# Shaping a minibinder against a bacterial MarR-type protein

The target was a bacterial HTH marR-type domain-containing protein, possibly a single domain of it. Its binding site was mostly helical, and the binder was a 77-residue miniprotein.

Target sequence: MKSSDWRVFVYLSHHQNSTLAPICEFYQMDKAILSRVVSKLAKLEYIEFLKADDKREKIITLSAKGKEIFFDANVCIRKYEKEILDILDEQDQEVLLKLLDYINEKI

Starting binder: QLSPSEAAIAALLAIAIGVSYVIRKGKSKKELKKLLKLIQKLKKRFPDEFDEFFDEDDEEGNLFLSFFFSAEAYLLQ

Predicted complex (target, then binder):
């Protein structure tokens, strides 16, 4: 699964029913790239189409299968999040954030 | 001494720790946006060093991309 596929899962986990346009706008993604990702995920049955009538763009949502995949992957990512954070104690985490703010201002 | 690739990895790890700290402490969306924007600044300024970590078409996926893309969810609230 490509990292761009993950962005679609993340967006739909938060905005359950969406067309493509808000997703493209939020991530600054090429619509053609997003359309290919959506088609791929629909083939894998991770995304479902909810038909809006007539001229409106298709509404997409996570399927039950897609929600399960997202939940399992999110558990793994939260584990890594905790492991990465625990490398430093809270005092050093605060110092690191200040250093990152300083670097951000200088570049 | 660090090679350019080793320096890029160290920077991404440092930013990941900062992102995790911001999320865990419930700090503002603005602080999270600043950290995510720092990644974009580094990518723009040092493309040779950072582009391998941000190939969005990589079939295997990238741990840094997956992590930072999950962090973006906190901006959707």

One part of the site offered the target's aromatic Trp6, Tyr11, His14, Phe26 and Tyr27, faced by binder helix 4. The other offered aliphatic Ile84, Leu85, Leu88, Leu96, Leu97 and Leu100, bordered by acidic residues and faced by binder helices 1 and 2.

All structures and outcomes here came from computational prediction, with nothing measured in an assay. Each trial made its replacements in the best design so far.

## Trial 1: K27N/E56S/F69Q

In the starting binder, Lys27 lay against target Leu97, Glu56 made a backbone hydrogen bond to target Ser4, and Phe69 rested on target Ser3 and Arg7. With all three replaced, computed binding went down sharply. The variant could not be placed reliably, so its contacts were unknown. Losing the large ring at position 69 was one plausible cause.

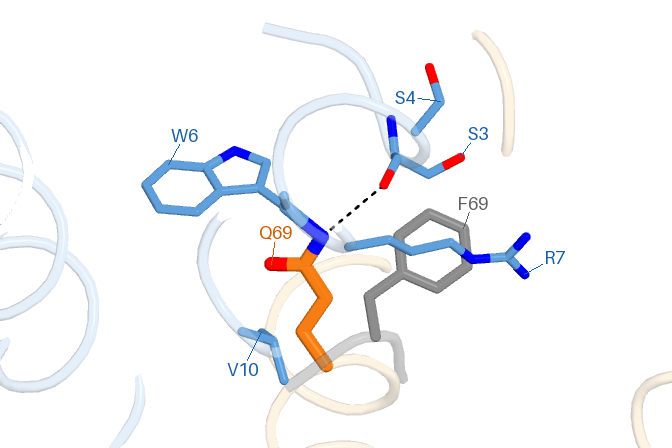
F69Q near target Ser3, Trp6 and Arg7, with the old side chain gray, the new one orange and target residues blue. Here and below, any dashes link polar atoms that lie close in one sampled model; the text counts only contacts that most of the models share.

## Trial 2: D57K/Q77Y

Binder loop residues Asp57 and Gln77 only grazed target Lys2 and His14, respectively. The variant ranked worse, and no dependable complex emerged. A new positive charge near target Lys2 may have been unfavorable, but such marginal contacts explained little.

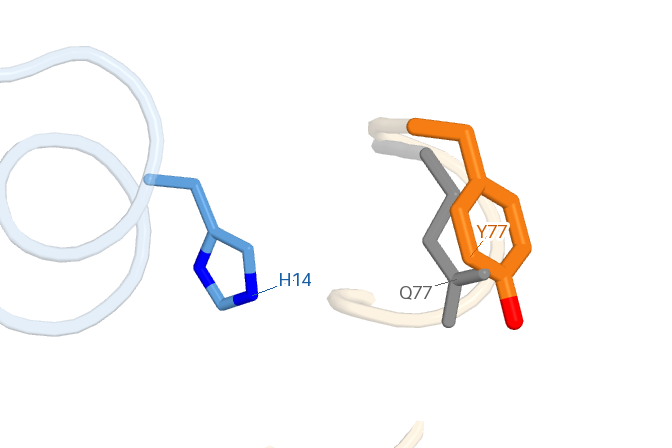
Q77Y beside target His14.

## Trial 3: K34I/E56R/A73V

Binder Lys34 formed a salt bridge with target Asp101 and a backbone hydrogen bond to target Asn104. Binder Glu56 bonded to target Ser4, and binder Ala73 brushed target Val10. Predicted binding was greatly reduced, leaving the binder's position uncertain. The loss of a charge partner, the loop's charge reversal or added bulk at position 73 could each have contributed.

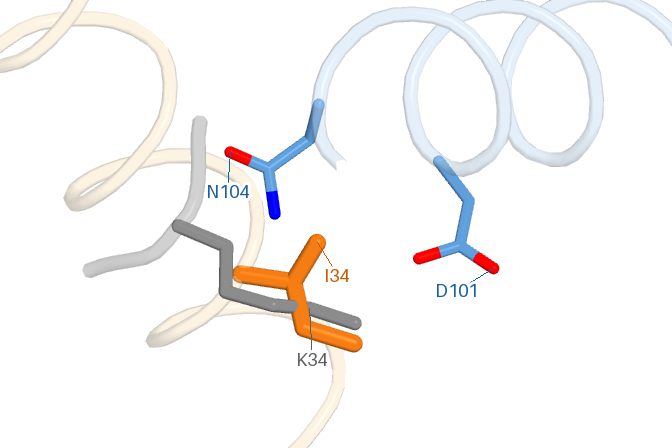
K34I with target Asp101 and Asn104.

## Trial 4: I17M/G18D/E31S

Binder Ile17 nestled among target Ile84, Leu88 and Leu96. Binder Gly18 lightly touched target Leu96, Leu97 and Leu100, and binder Glu31 just reached that same Leu97. This combination ranked far worse and gave no trustworthy arrangement. Asp18 was the likeliest culprit, since burying a carboxylate among leucines is costly, though it was not tested alone.

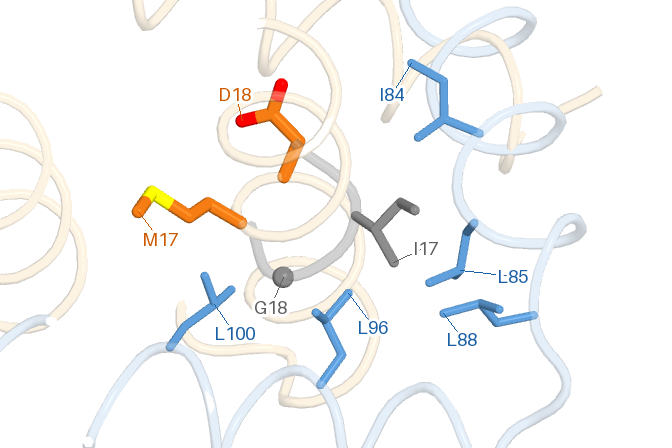
I17M/G18D laid onto the earlier design's pose, with target Ile84, Leu88, Leu96 and Leu100.

## Trial 5: K25R/S70K

Binder Lys25 paired with target Glu90, while binder Ser70 hydrogen-bonded to target Trp6 and touched target Ile77. The replacements were predicted to weaken binding, and the docking became uncertain. Arginine preserved the charge at position 25, so suspicion fell on fitting a long, charged lysine into the serine's space.

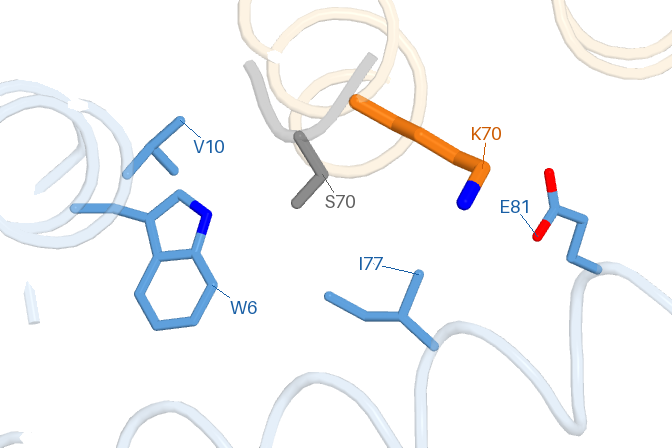
S70K among target Trp6, Val10, Ile77 and Glu81.

## Trial 6: E56N/D58E/L76Y

In the binder's loop, Glu56 bonded to target Ser4 and Asp58 skimmed target Lys2 and Ser3. Binder Leu76 sat among target Tyr11, His14, His15 and Phe26. Computed binding went down, with no reliable geometry to inspect. Tyrosine may have been too large for the niche that held leucine.

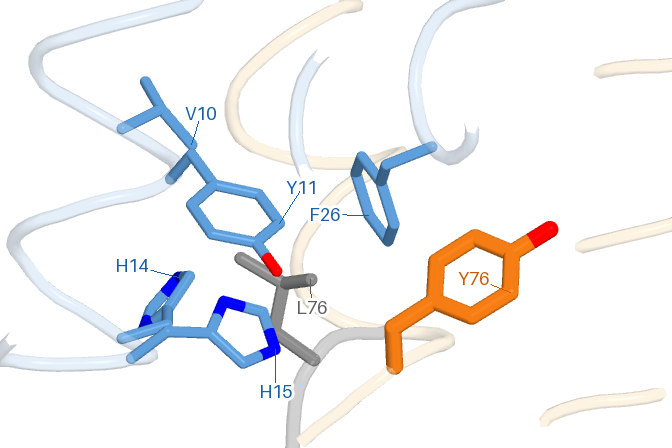
L76Y among target Tyr11, His14, His15 and Phe26.

## Trial 7: G18A/K34R/L35M

Binder Gly18 lay just within reach of the target's leucines, binder Lys34 engaged target Asp101 and Asn104, and binder Leu35 covered target Leu97 and Leu100. The variant was expected to be a weaker binder, and its placement was unresolved. All three replacements added size or length, perhaps crowding a close fit.

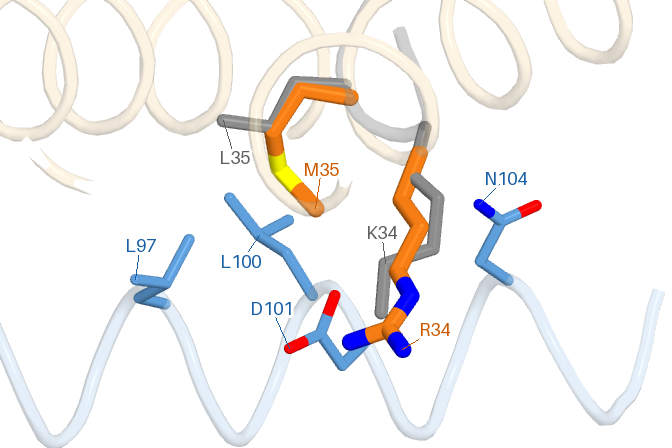
K34R/L35M with target Leu97, Leu100, Asp101 and Asn104.

## Trial 8: S66F/E72Q

Binder Ser66 made only glancing contact with target Ser3, Trp6 and Ile77. Binder Glu72 formed a salt bridge with target Arg7 and leaned on target Tyr27. Predicted binding was improved, and this became the best design so far.

The new Phe66 spread across target Met1, Lys2, Ser3 and Trp6, with a backbone hydrogen bond to that tryptophan. Binder Gln72 gave up the salt bridge, bonded to the backbone of target Phe26 and lay against target Phe26 and Tyr27. Binder Phe69 also reached target Tyr27, although hydrogen bonds to target Met1 and Arg78 disappeared elsewhere. Better coverage of the aromatic surface probably outweighed the losses, but the two replacements could not be separated.

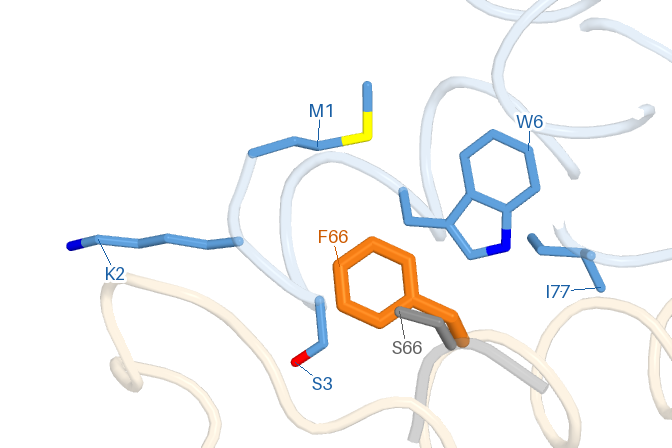
S66F with target Met1, Lys2, Ser3, Trp6 and Ile77.

## Trial 9: K25R/F69Y

Binder Lys25 made its salt bridge to target Glu90. Binder Phe69 contacted target Ser3, Arg7 and Tyr27, with a backbone hydrogen bond to the last. Computed binding went up, and both replacements were carried forward.

Binder Arg25 had no persistent partner, and binder Tyr69 kept the phenylalanine's contacts, so the contacts did not explain the gain. Still, the result suggested that S70K had been the liability in trial 5.

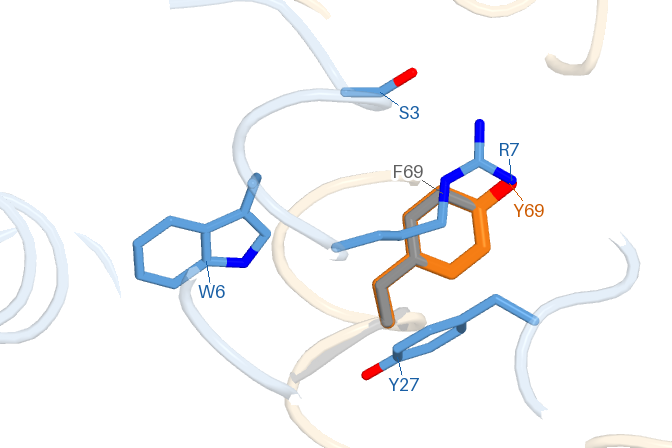
F69Y with target Ser3, Trp6, Arg7 and Tyr27.

## Trial 10: F66Y/Y69H/Q72E

Binder Phe66 covered the target's first three residues, Trp6 and Ile77. Binder Tyr69 met target Ser3, Arg7 and Tyr27, and binder Gln72 met target Phe26 and Tyr27. The variant ranked far worse.

The new Tyr66 bonded to the backbone of target Met1 but packed only against target Trp6 and Ile77. Binder His69 lay on target Trp6 and Arg7, leaving Tyr27, while binder Glu72 traded target Phe26 for the Arg7 salt bridge. Contacts also shifted along binder helices 1 and 2. The restored charge pair apparently could not offset the lost packing.

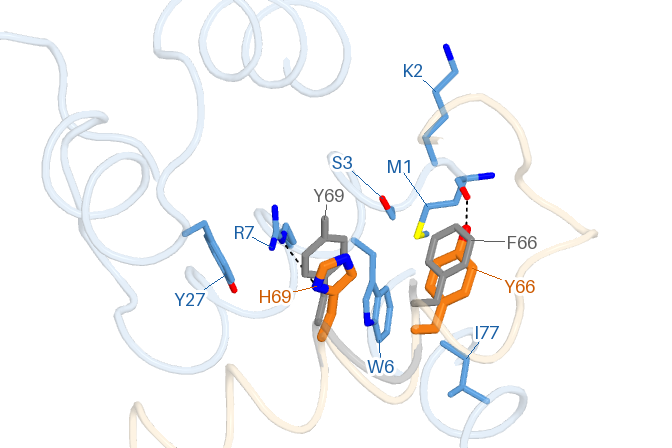
F66Y/Y69H with target Met1, Trp6, Arg7, Tyr27 and Ile77.

## Trial 11: A8V/Y69L

Binder Ala8 had no lasting target contact, whereas binder Tyr69 spanned target Ser3, Arg7 and Tyr27. The pair was predicted to weaken binding greatly.

Binder Val8 stayed off the interface, and binder Leu69 touched target Trp6 and Arg7 without reaching Tyr27. Binder Phe66 also lost target Met1. Alongside the glutamine and histidine variants, this suggested that position 69 needed a large aromatic ring, although none of these replacements came alone.

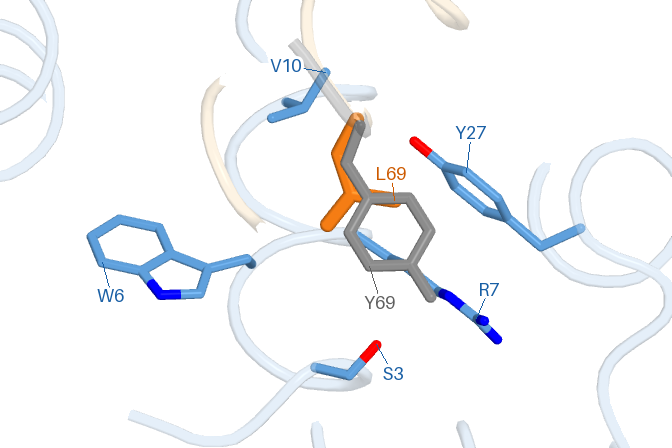
Y69L with target Ser3, Trp6, Arg7 and Tyr27.

## Trial 12: I39M/N62Q/A73G

Binder Ile39 and Asn62 had no consistent target partners at this stage, and binder Ala73 rested on target His14. The variant ranked better and became the best design so far.

Binder Met39 remained out of contact, binder Gln62 hydrogen-bonded to the backbone of target Met1, and binder Gly73 made a backbone hydrogen bond to target His14. Among other shifts, binder Ala14 met target Leu96 and binder Ser20 bonded to the backbone of target Glu81. Glutamine's reach and glycine's small size may have let helix 4 settle more closely, though no single replacement could be credited.

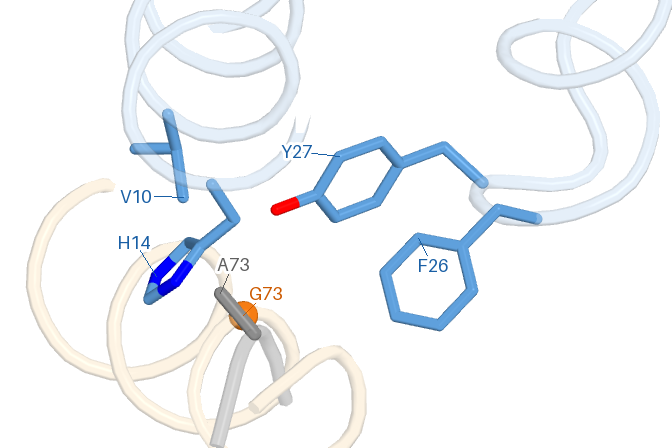
A73G with target Val10, His14, Phe26 and Tyr27.

## Trial 13: A14W/L65N

Binder Ala14 touched target Leu96, and binder Leu65 touched target Ser3. Predicted binding was reduced.

The new Trp14 reached target Leu88 as well as Leu96, but binder Ile17 lost Leu88, suggesting that the indole displaced existing packing. Binder Asn65 kept target Ser3, while binder Glu56 lost its contact with target Lys2 and its bond to the Ser3 backbone.

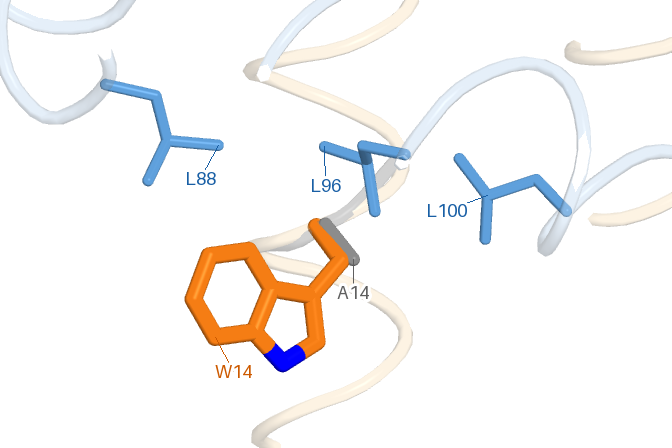
A14W with target Leu88, Leu96 and Leu100.

## Trial 14: Y21F/F66Y

Binder Tyr21 lay across target Leu85, Gln93, Glu94 and Leu97, and binder Phe66 covered the target's N-terminus, Trp6 and Ile77. With one hydroxyl removed and another added, computed binding went down steeply.

Binder Phe21 lost target Leu85, and binder Tyr66 lost target Met1 and Lys2. Both Tyr66 variants had thus shed N-terminal packing, hinting that a hydroxyl fitted poorly there, but Y21F could have shared the blame.

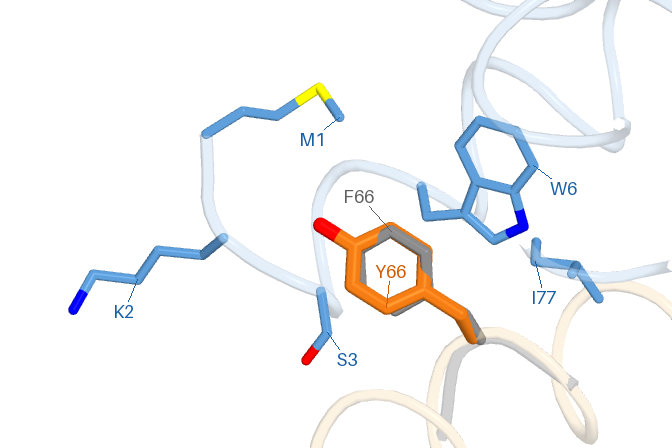
F66Y with target Met1, Lys2, Ser3, Trp6 and Ile77.

## Trial 15: L65N/F66H

Binder Leu65 lay on target Ser3, next to the broad patch that binder Phe66 covered around target Trp6. The resulting design was expected to be a weaker binder.

Binder Asn65 held its contact. Binder His66 kept most of the ring's contacts and bonded to the backbone of target Met1, but both it and binder Glu56 lost target Lys2. This patch seemed to favor nonpolar bulk over an extra hydrogen bond.

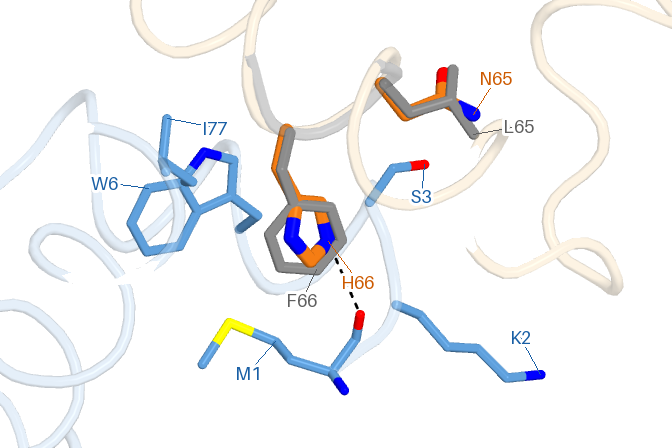
L65N/F66H with target Met1, Lys2, Ser3 and Trp6.

## Trial 16: Y21R/F67K/L76D

Binder Tyr21 contacted target Leu85, Gln93, Glu94 and Leu97, binder Phe67 leaned on target Glu81, and binder Leu76 filled the niche by target Tyr11 and Phe26. The variant ranked far worse, with no credible bound arrangement. Putting charges at three packing positions probably sacrificed too much hydrophobic burial, even with acidic target residues nearby.

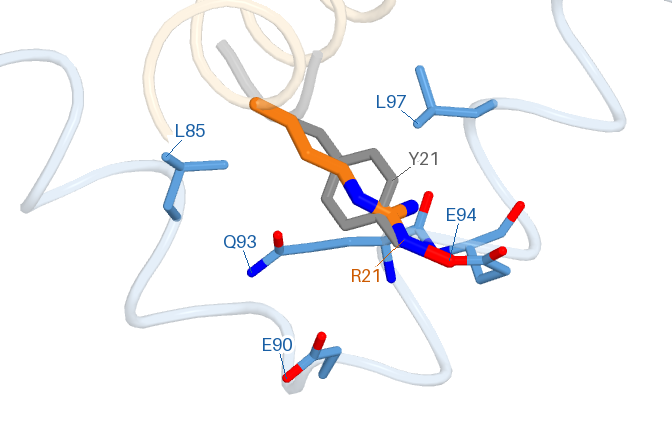
Y21R with target Leu85, Glu90, Gln93, Glu94 and Leu97.

## Trial 17: R25N/Y74S

In the best design so far, Arg25 had come to form a salt bridge with target Glu90, while binder Tyr74 scarcely reached target His14. Predicted binding was essentially unchanged, and the replacements were not kept.

Binder Asn25 only brushed target Glu90, and binder Ser74 remained peripheral. The salt bridge probably contributed little, although a regained bond from binder Gln72 to target Phe26 may have compensated.

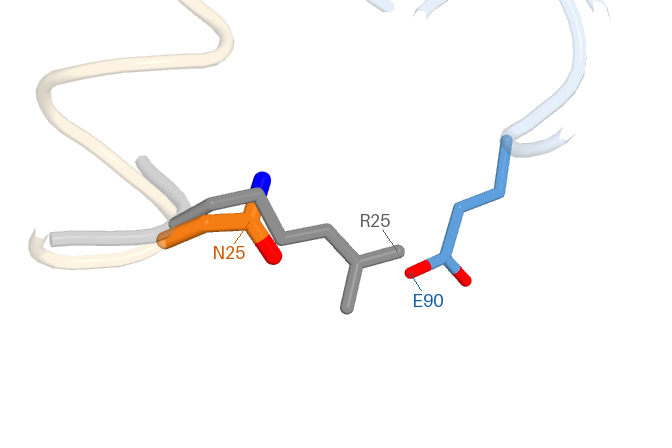
R25N beside target Glu90.

## The resulting design

The overall best came from trial 12. It carried K25R/I39M/N62Q/S66F/F69Y/E72Q/A73G, ranked far better than the start and had a confidently predicted interface.

Final binder: QLSPSEAAIAALLAIAIGVSYVIRRGKSKKELKKLLKLMQKLKKRFPDEFDEFFDEDDEEGQLFLFFFYSAQGYLLQ

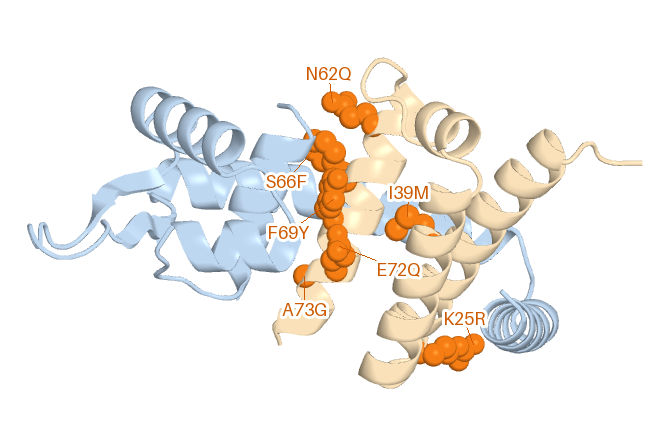
The final complex, with the target pale blue, the binder pale orange and side chains that differ from the start as orange spheres.

## What this target wanted from a binder

On the target's aliphatic surface, the predictions favored keeping the original close packing of binder Ile17, Tyr21, Val22, Leu35 and Leu38, with small residues at positions 14 and 18.

On the aromatic surface, they favored binder Phe66 over the target's N-terminus and Trp6, a tyrosine or phenylalanine at binder position 69 reaching target Tyr27, and binder Leu76 in the niche by target Tyr11 and Phe26. Around these, neutral Gln62, Ser70, Gln72 and Gly73 supplied the binder's hydrogen bonds.

The predictions disfavored charges at packing positions, extra bulk in close-fitting spots, polar rings at position 66 and smaller side chains at position 69. Salt bridges to target Arg7 and Glu90 appeared dispensable. Because every trial combined replacements, each of these preferences remained an inference.